Scientist: The starting design is an 82-residue minibinder against a bacterial NTP transferase domain-containing protein.

Target: MKAIILAAGKGSRLGEYTKGNPKCLLRLGNETVLEREIRLLQEAGISRRDIYVVGGYKHEMLENIAPNMIVNMEYDKKDNSYSLGLALQTVYDDDVLILDADLCFDRELLEEIIDYPQKNVLLSKVSNDLEESTGIVTSEDGMVQAIGKKYQNTGFVYISIFKVGRETILSFRDALLSERSEKTWYPLAITEICKDYKFFNLTTKKRWHEIDFVEDYLETIELFQLGEKR

Starting design: VRRYRVEPVVALFDDEDFDFDGDLIVDDDDEEDDEGLPVIPVDINGNERPFRALNWTEVKGEQYVLLNALDGPLYVFRSREQ

In silico complex, binder last:
Amino acid sequence: MKAIILAAGKGSRLGEYTKGNPKCLLRLGNETVLEREIRLLQEAGISRRDIYVVGGYKHEMLENIAPNMIVNMEYDKKDNSYSLGLALQTVYDDDVLILDADLCFDRELLEEIIDYPQKNVLLSKVSNDLEESTGIVTSEDGMVQAIGKKYQNTGFVYISIFKVGRETILSFRDALLSERSEKTWYPLAITEICKDYKFFNLTTKKRWHEIDFVEDYLETIELFQLGEKR
Amino acid sequence: VRRYRVEPVVALFDDEDFDFDGDLIVDDDDEEDDEGLPVIPVDINGNERPFRALNWTEVKGEQYVLLNALDGPLYVFRSREQ
């Protein structure tokens, strides 16, 4: 299995650090967010040589951390769909785990999705929608029908980690690189390919947090017990 | 000139030594980077390092500052104006 970490976006959202270095360089103690993600992928059994980071905005700042770098030179014009599609032009000969570069989680969370028998899997938490959540529309048998921010109150919140089986990659890549999708976030392409490929919704109870703002960061530090005690 | 007592939110002992006896001193005459962000010298064990100050934020009544080392990482500090 190979892994792709999406770290190319400047982001279209407001944030204190949209003008600074990439937020995946935010310190969580002795390591950055990006370093922690790479370490946990390795601990979950993905070799360093099989981990790819997609950089864009200030990608030079990531060179000393990234095991393998793919660069989206069009990060101001094309979004995460294009970044991921570009990476899948290189990473296409194995199953692939895909994650955003702004996450903090337990290793066991990665093991749950890596070891899951189904090849096309979205990772989620059981939750009611709060502001800015990405909902997963799921059939009674656990199959994904749609994913996106427009799907509110589905009972499932996507947590920005998914895997795609080798047999699905070509069709997924074509959807990501299409004119319709390339300026969008990749859930649009997932929703399109769900018409032809079975995707499963896997829920987790393991610790997870996304870091968009200082409040998220503080919550993450508390949840993972990373705070300065003195 | 404004003075802030700052302390890191996370432990930084292994990679960087942020032993702050002093304060972050913000001067209206501080230089700006190419994007108009103030570049503030931070004294670390008698050695000044330049940081971008990205923002000051209040969370649950506490003040925080996001500092970006010009050559690398992002840091969150608790801050109090003196």

How does it sit?

Colleague: All the structures and binding effects here are computed, not measured in a laboratory. Binder L74 pairs backbone to backbone with the target's L25 and R27, and neighbouring Y75 hydrogen-bonds to R27. Binder V9, V59, Y64 and V76 lie against a target helix bearing V214, Y217, L218 and I221. The binder's N68, A69 and G72 gather around target N21.

Scientist: What happens with Y64->M + G72->V in the binder?

Colleague: Predicted binding is sharply reduced, so the starting design remains the parent. Y64 rested on target V214 and L218, and G72's backbone hydrogen-bonded to target N21. The mutant cannot be placed reliably. Losing the aromatic ring or crowding the glycine site could each be responsible.

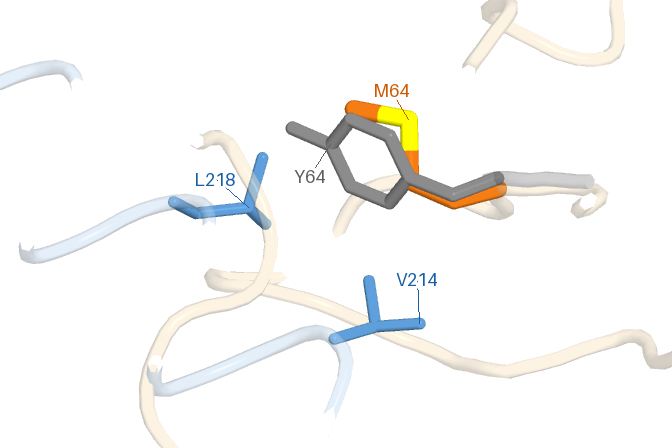
Y64->M near target V214 and L218, with the mutant laid onto the parent's pose, the old side chain gray, the new one orange and target residues blue. In every panel, a dashed line is a polar contact in that particular model; the text goes by what most predictions agree on, which may be fewer bonds.

Scientist: And P73->L?

Colleague: Predicted binding is essentially unchanged, and the parent stays. On strand 6, proline touched target R27, while leucine also reaches L25. Other contacts slip, including G72's bond to target N21, perhaps cancelling the gain.

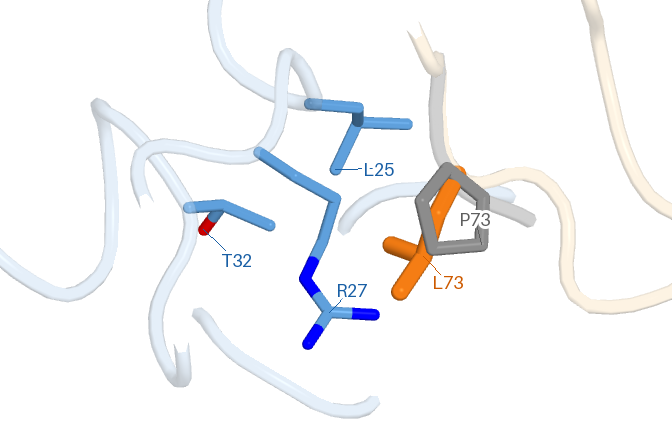
P73->L with target L25, R27 and T32.

Scientist: What about L66->I + L74->F?

Colleague: That pair is expected to hurt and is dropped. On strand 5, L66 only grazed target L26, whereas isoleucine meets Y17. Phenylalanine keeps the backbone pairing but exchanges target K23 for T18 and N21, as N68 and G72 lose contacts with N21. The ring may crowd this spot, though either change could be the cause.

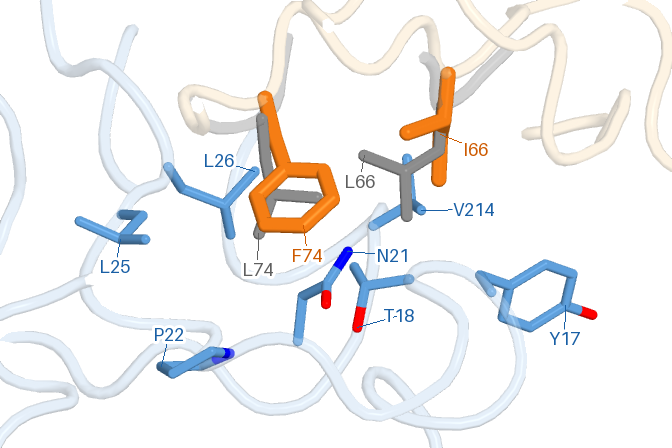
L66->I + L74->F with target Y17, T18, N21, L25 and L26.

Scientist: How does P8->S + N68->D fare?

Colleague: Predicted binding is reduced, so neither is kept. Serine on strand 1 brushes target K229, where proline had no stable partner. Aspartate gives up asparagine's hydrogen bond to the target's N21 backbone and forms a salt bridge with K19. The whole binder sits differently, making the loss hard to assign.

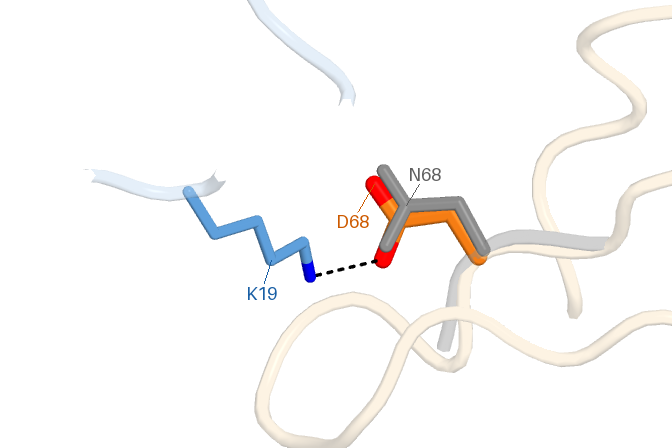
N68->D near target K19, with the old binder laid onto the new pose.

Scientist: And N68->Q?

Colleague: This is expected to help, and the mutant becomes the parent. Glutamine keeps a neutral amide on a longer arm and hydrogen-bonds to target N21. Elsewhere, the backbones of binder A11 and F13 gain bonds to target L226 and N30, respectively, although G72's bond goes. The extra reach may let the binder settle more favorably.

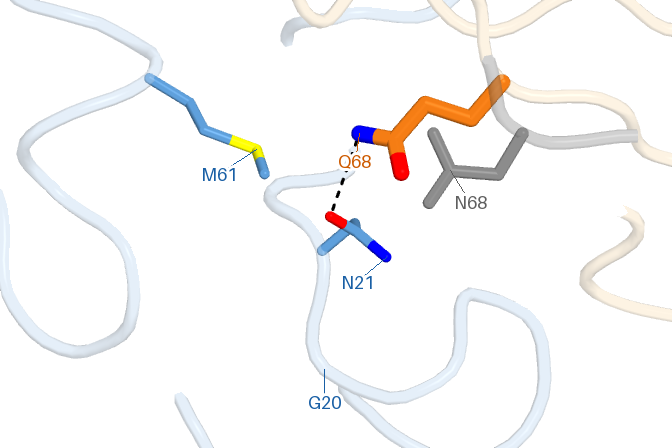
N68->Q with target G20, N21 and M61.

Scientist: What does F13->P do?

Colleague: Predicted binding is improved, and proline is carried forward. This loop position still rests on target N30 but loses its backbone bond there, while binder V10 trades target G29 for R27 and L226. Removing the bulky ring may let the loop seat better, though the contacts leave that uncertain.

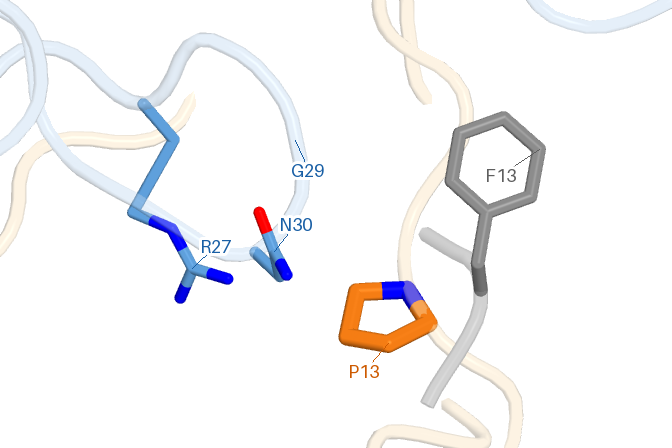
F13->P with target R27, G29 and N30.

Scientist: What of R52->Y + L74->M?

Colleague: Together they are expected to hurt, so the parent stands. Tyrosine on strand 4 removes a positive charge near target K58 but finds no lasting partner. Methionine retains the backbone pairing, with its side chain shifting from target L25 toward N21 and K23. Binder A11's bond to target L226 and binder E16's salt bridge to target R27 disappear, possibly outweighing any relief of repulsion.

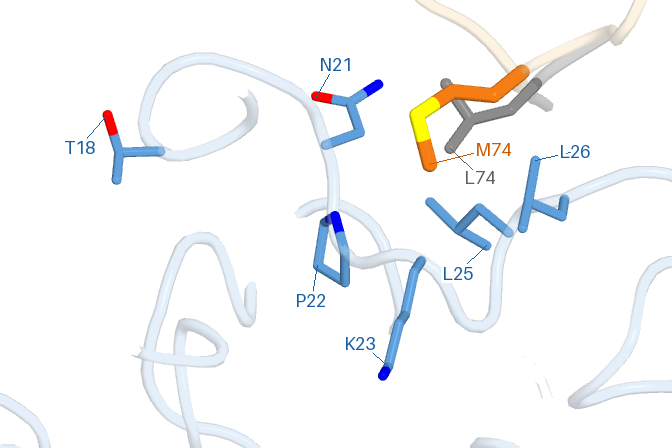
L74->M with target N21, K23, L25 and L26.

Scientist: How about P41->L + P73->L?

Colleague: Predicted binding is improved, and both enter the parent. Position 41, on strand 3, makes no consistent target contact before or after, and position 73 stays against target R27. Binder L12 now touches R27, and binder E32 gains a salt bridge with target K19, while binder E16 loses its bridge to R27. The effect may be indirect. P73->L alone was neutral in an earlier parent, but that doesn't prove P41->L deserves the credit.

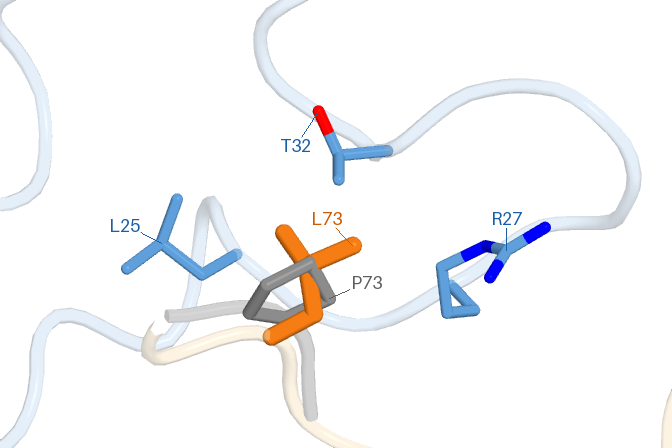
P73->L with target L25, R27 and T32.

Scientist: And L66->H + L74->V?

Colleague: They are expected to hurt badly and are discarded. Histidine keeps target Y17 but swaps T18 for V214. Valine touches only target L26, losing leucine's contacts with N21 and L25 and the backbone pairing with L25 and R27. That lost pairing is a plausible cause, though histidine may contribute.

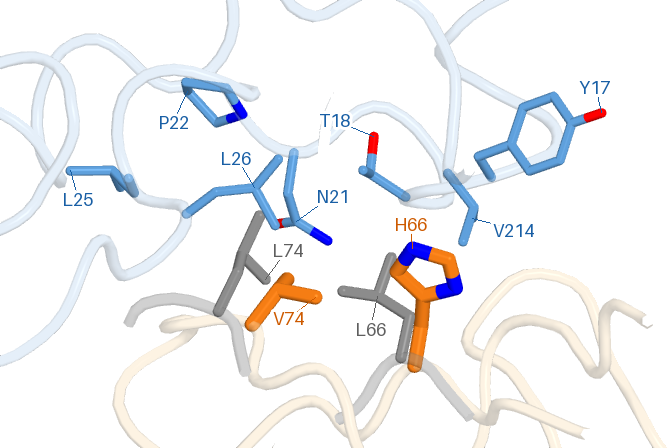
L66->H + L74->V with target Y17, T18, L25, L26 and V214.

Scientist: What comes of E7->D + Y75->M?

Colleague: Predicted binding holds about level, and neither is adopted. Neither acid at position 7 engages the target steadily. Methionine lies against target R27 as tyrosine did, without the hydrogen bond, suggesting that bond is dispensable.

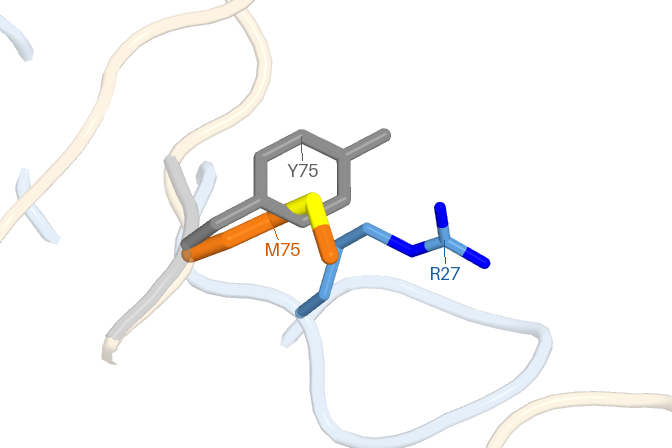
Y75->M beside target R27.

Scientist: And L66->Q?

Colleague: Predicted binding is reduced, so leucine stays. Both side chains touch target Y17 and T18, so the contacts alone don't explain it. Burying a polar amide against the tyrosine ring probably costs more than burying leucine.

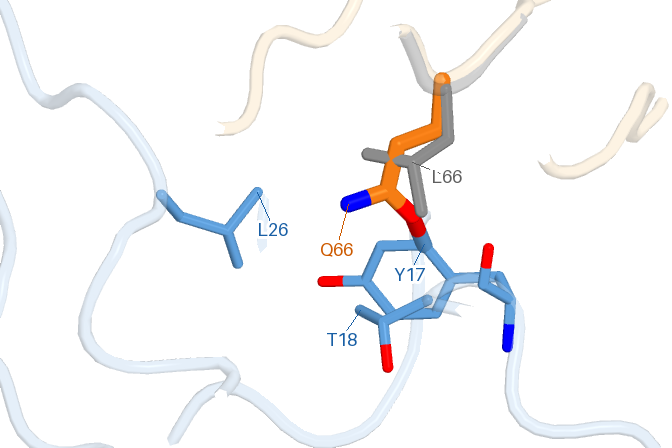
L66->Q with target Y17, T18 and L26.

Scientist: What does A11->H bring?

Colleague: It leaves predicted binding much the same and isn't kept. Histidine preserves this loop's backbone bond to target L226 and its contact with E228, adding a hydrogen bond to E228. That bond may merely replace bonds to water.

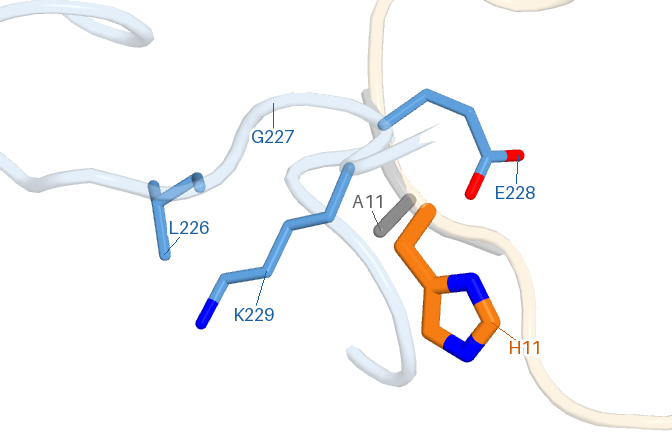
A11->H with target L226 and E228.

Scientist: How does P13->Q compare?

Colleague: Predicted binding is effectively unchanged, so the parent keeps proline. Glutamine replaces packing on target N30 with a backbone bond to it, while binder A11 loses its bond to target L226. Proline's rigidity therefore seems unnecessary.

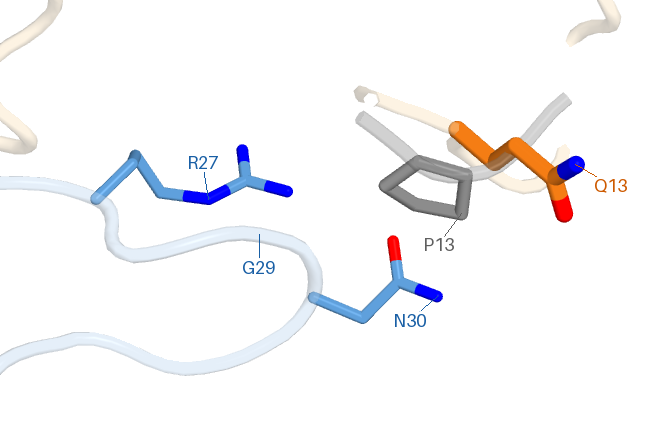
P13->Q with target R27, G29 and N30.

Scientist: And D21->A?

Colleague: No real difference is predicted, and aspartate stays. This binder loop position has no persistent target contact with either residue, so its charge appears to matter little.

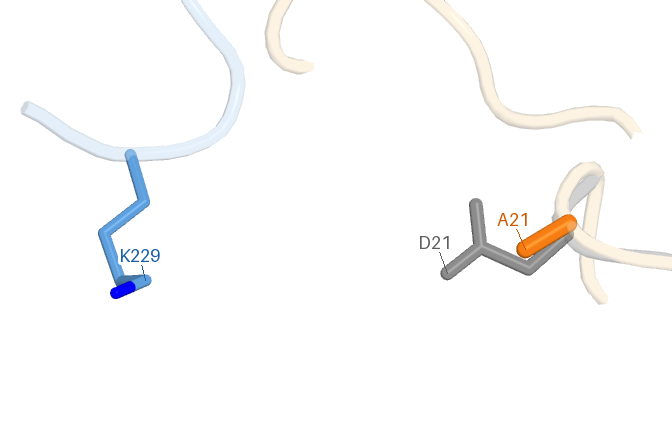
D21->A with target K229.

Scientist: What about V10->Y?

Colleague: It is expected to hurt, so valine remains. From its loop, valine nestled against target L28 and I221, whereas tyrosine lies on R27 and G29. Binder V9 also loses target I221, and L12 loses target R27. The ring is probably too large for this hydrophobic spot.

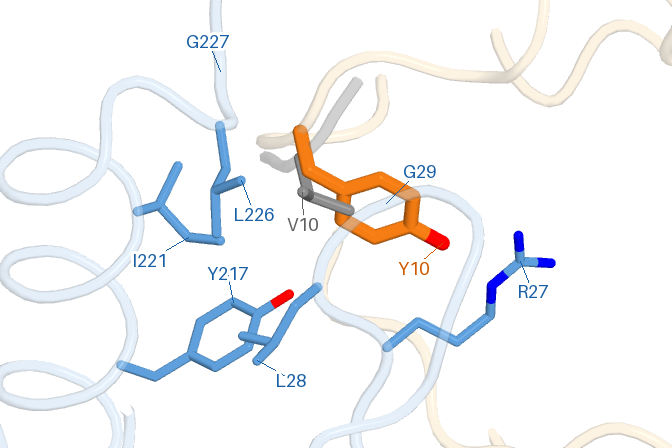
V10->Y with target R27, L28, G29 and I221.

Scientist: And V59->T?

Colleague: Predicted binding is roughly unchanged, and the parent is retained. On strand 4, valine touched target E215 and L218. The similarly shaped threonine hydrogen-bonds to E215 but leaves L218, apparently an even trade.

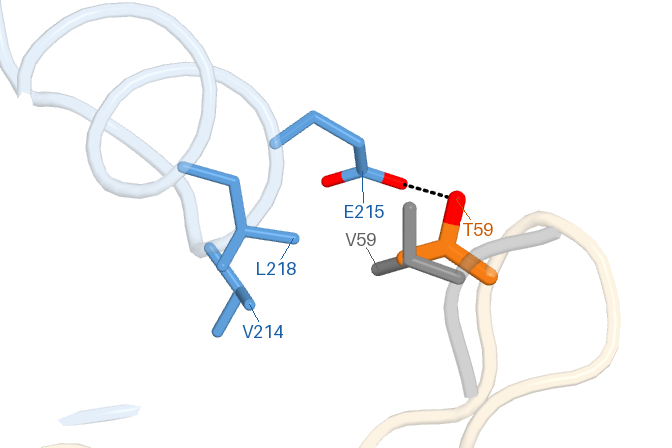
V59->T with target V214, E215 and L218.

Scientist: Which design is best overall?

Colleague: The one carrying F13->P + P41->L + N68->Q + P73->L. Its predicted binding is greatly improved over the start, and its interface is modelled with confidence.

Final design: VRRYRVEPVVALPDDEDFDFDGDLIVDDDDEEDDEGLPVILVDINGNERPFRALNWTEVKGEQYVLLQALDGLLYVFRSREQ

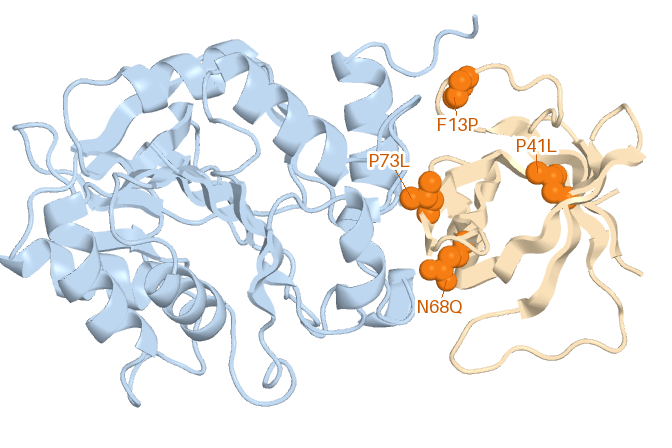
The whole final complex, with the target pale blue, the binder pale orange and side chains that differ from the start as orange spheres.

Scientist: So what does this target want from a binder?

Colleague: The predictions favor a strand paired with the backbone of target L25 and R27, with leucine at binder position 74. Every replacement there fared worse, although each came with another change. They also favor hydrophobic cover for the target helix from binder V9, V10, Y64 and V76, with compact valine at position 10. Target Y17 and T18 suit binder L66, and target N21 suits the long neutral amide of binder Q68.

Binder positions 11, 13, 59 and 75 tolerate some variety, and the added hydrogen bonds there bring no predicted gain. The predictions argue against a bulky ring at binder position 10, a polar side chain at 66, disrupting the backbone pairing at 74, and replacing Y64 and G72 together.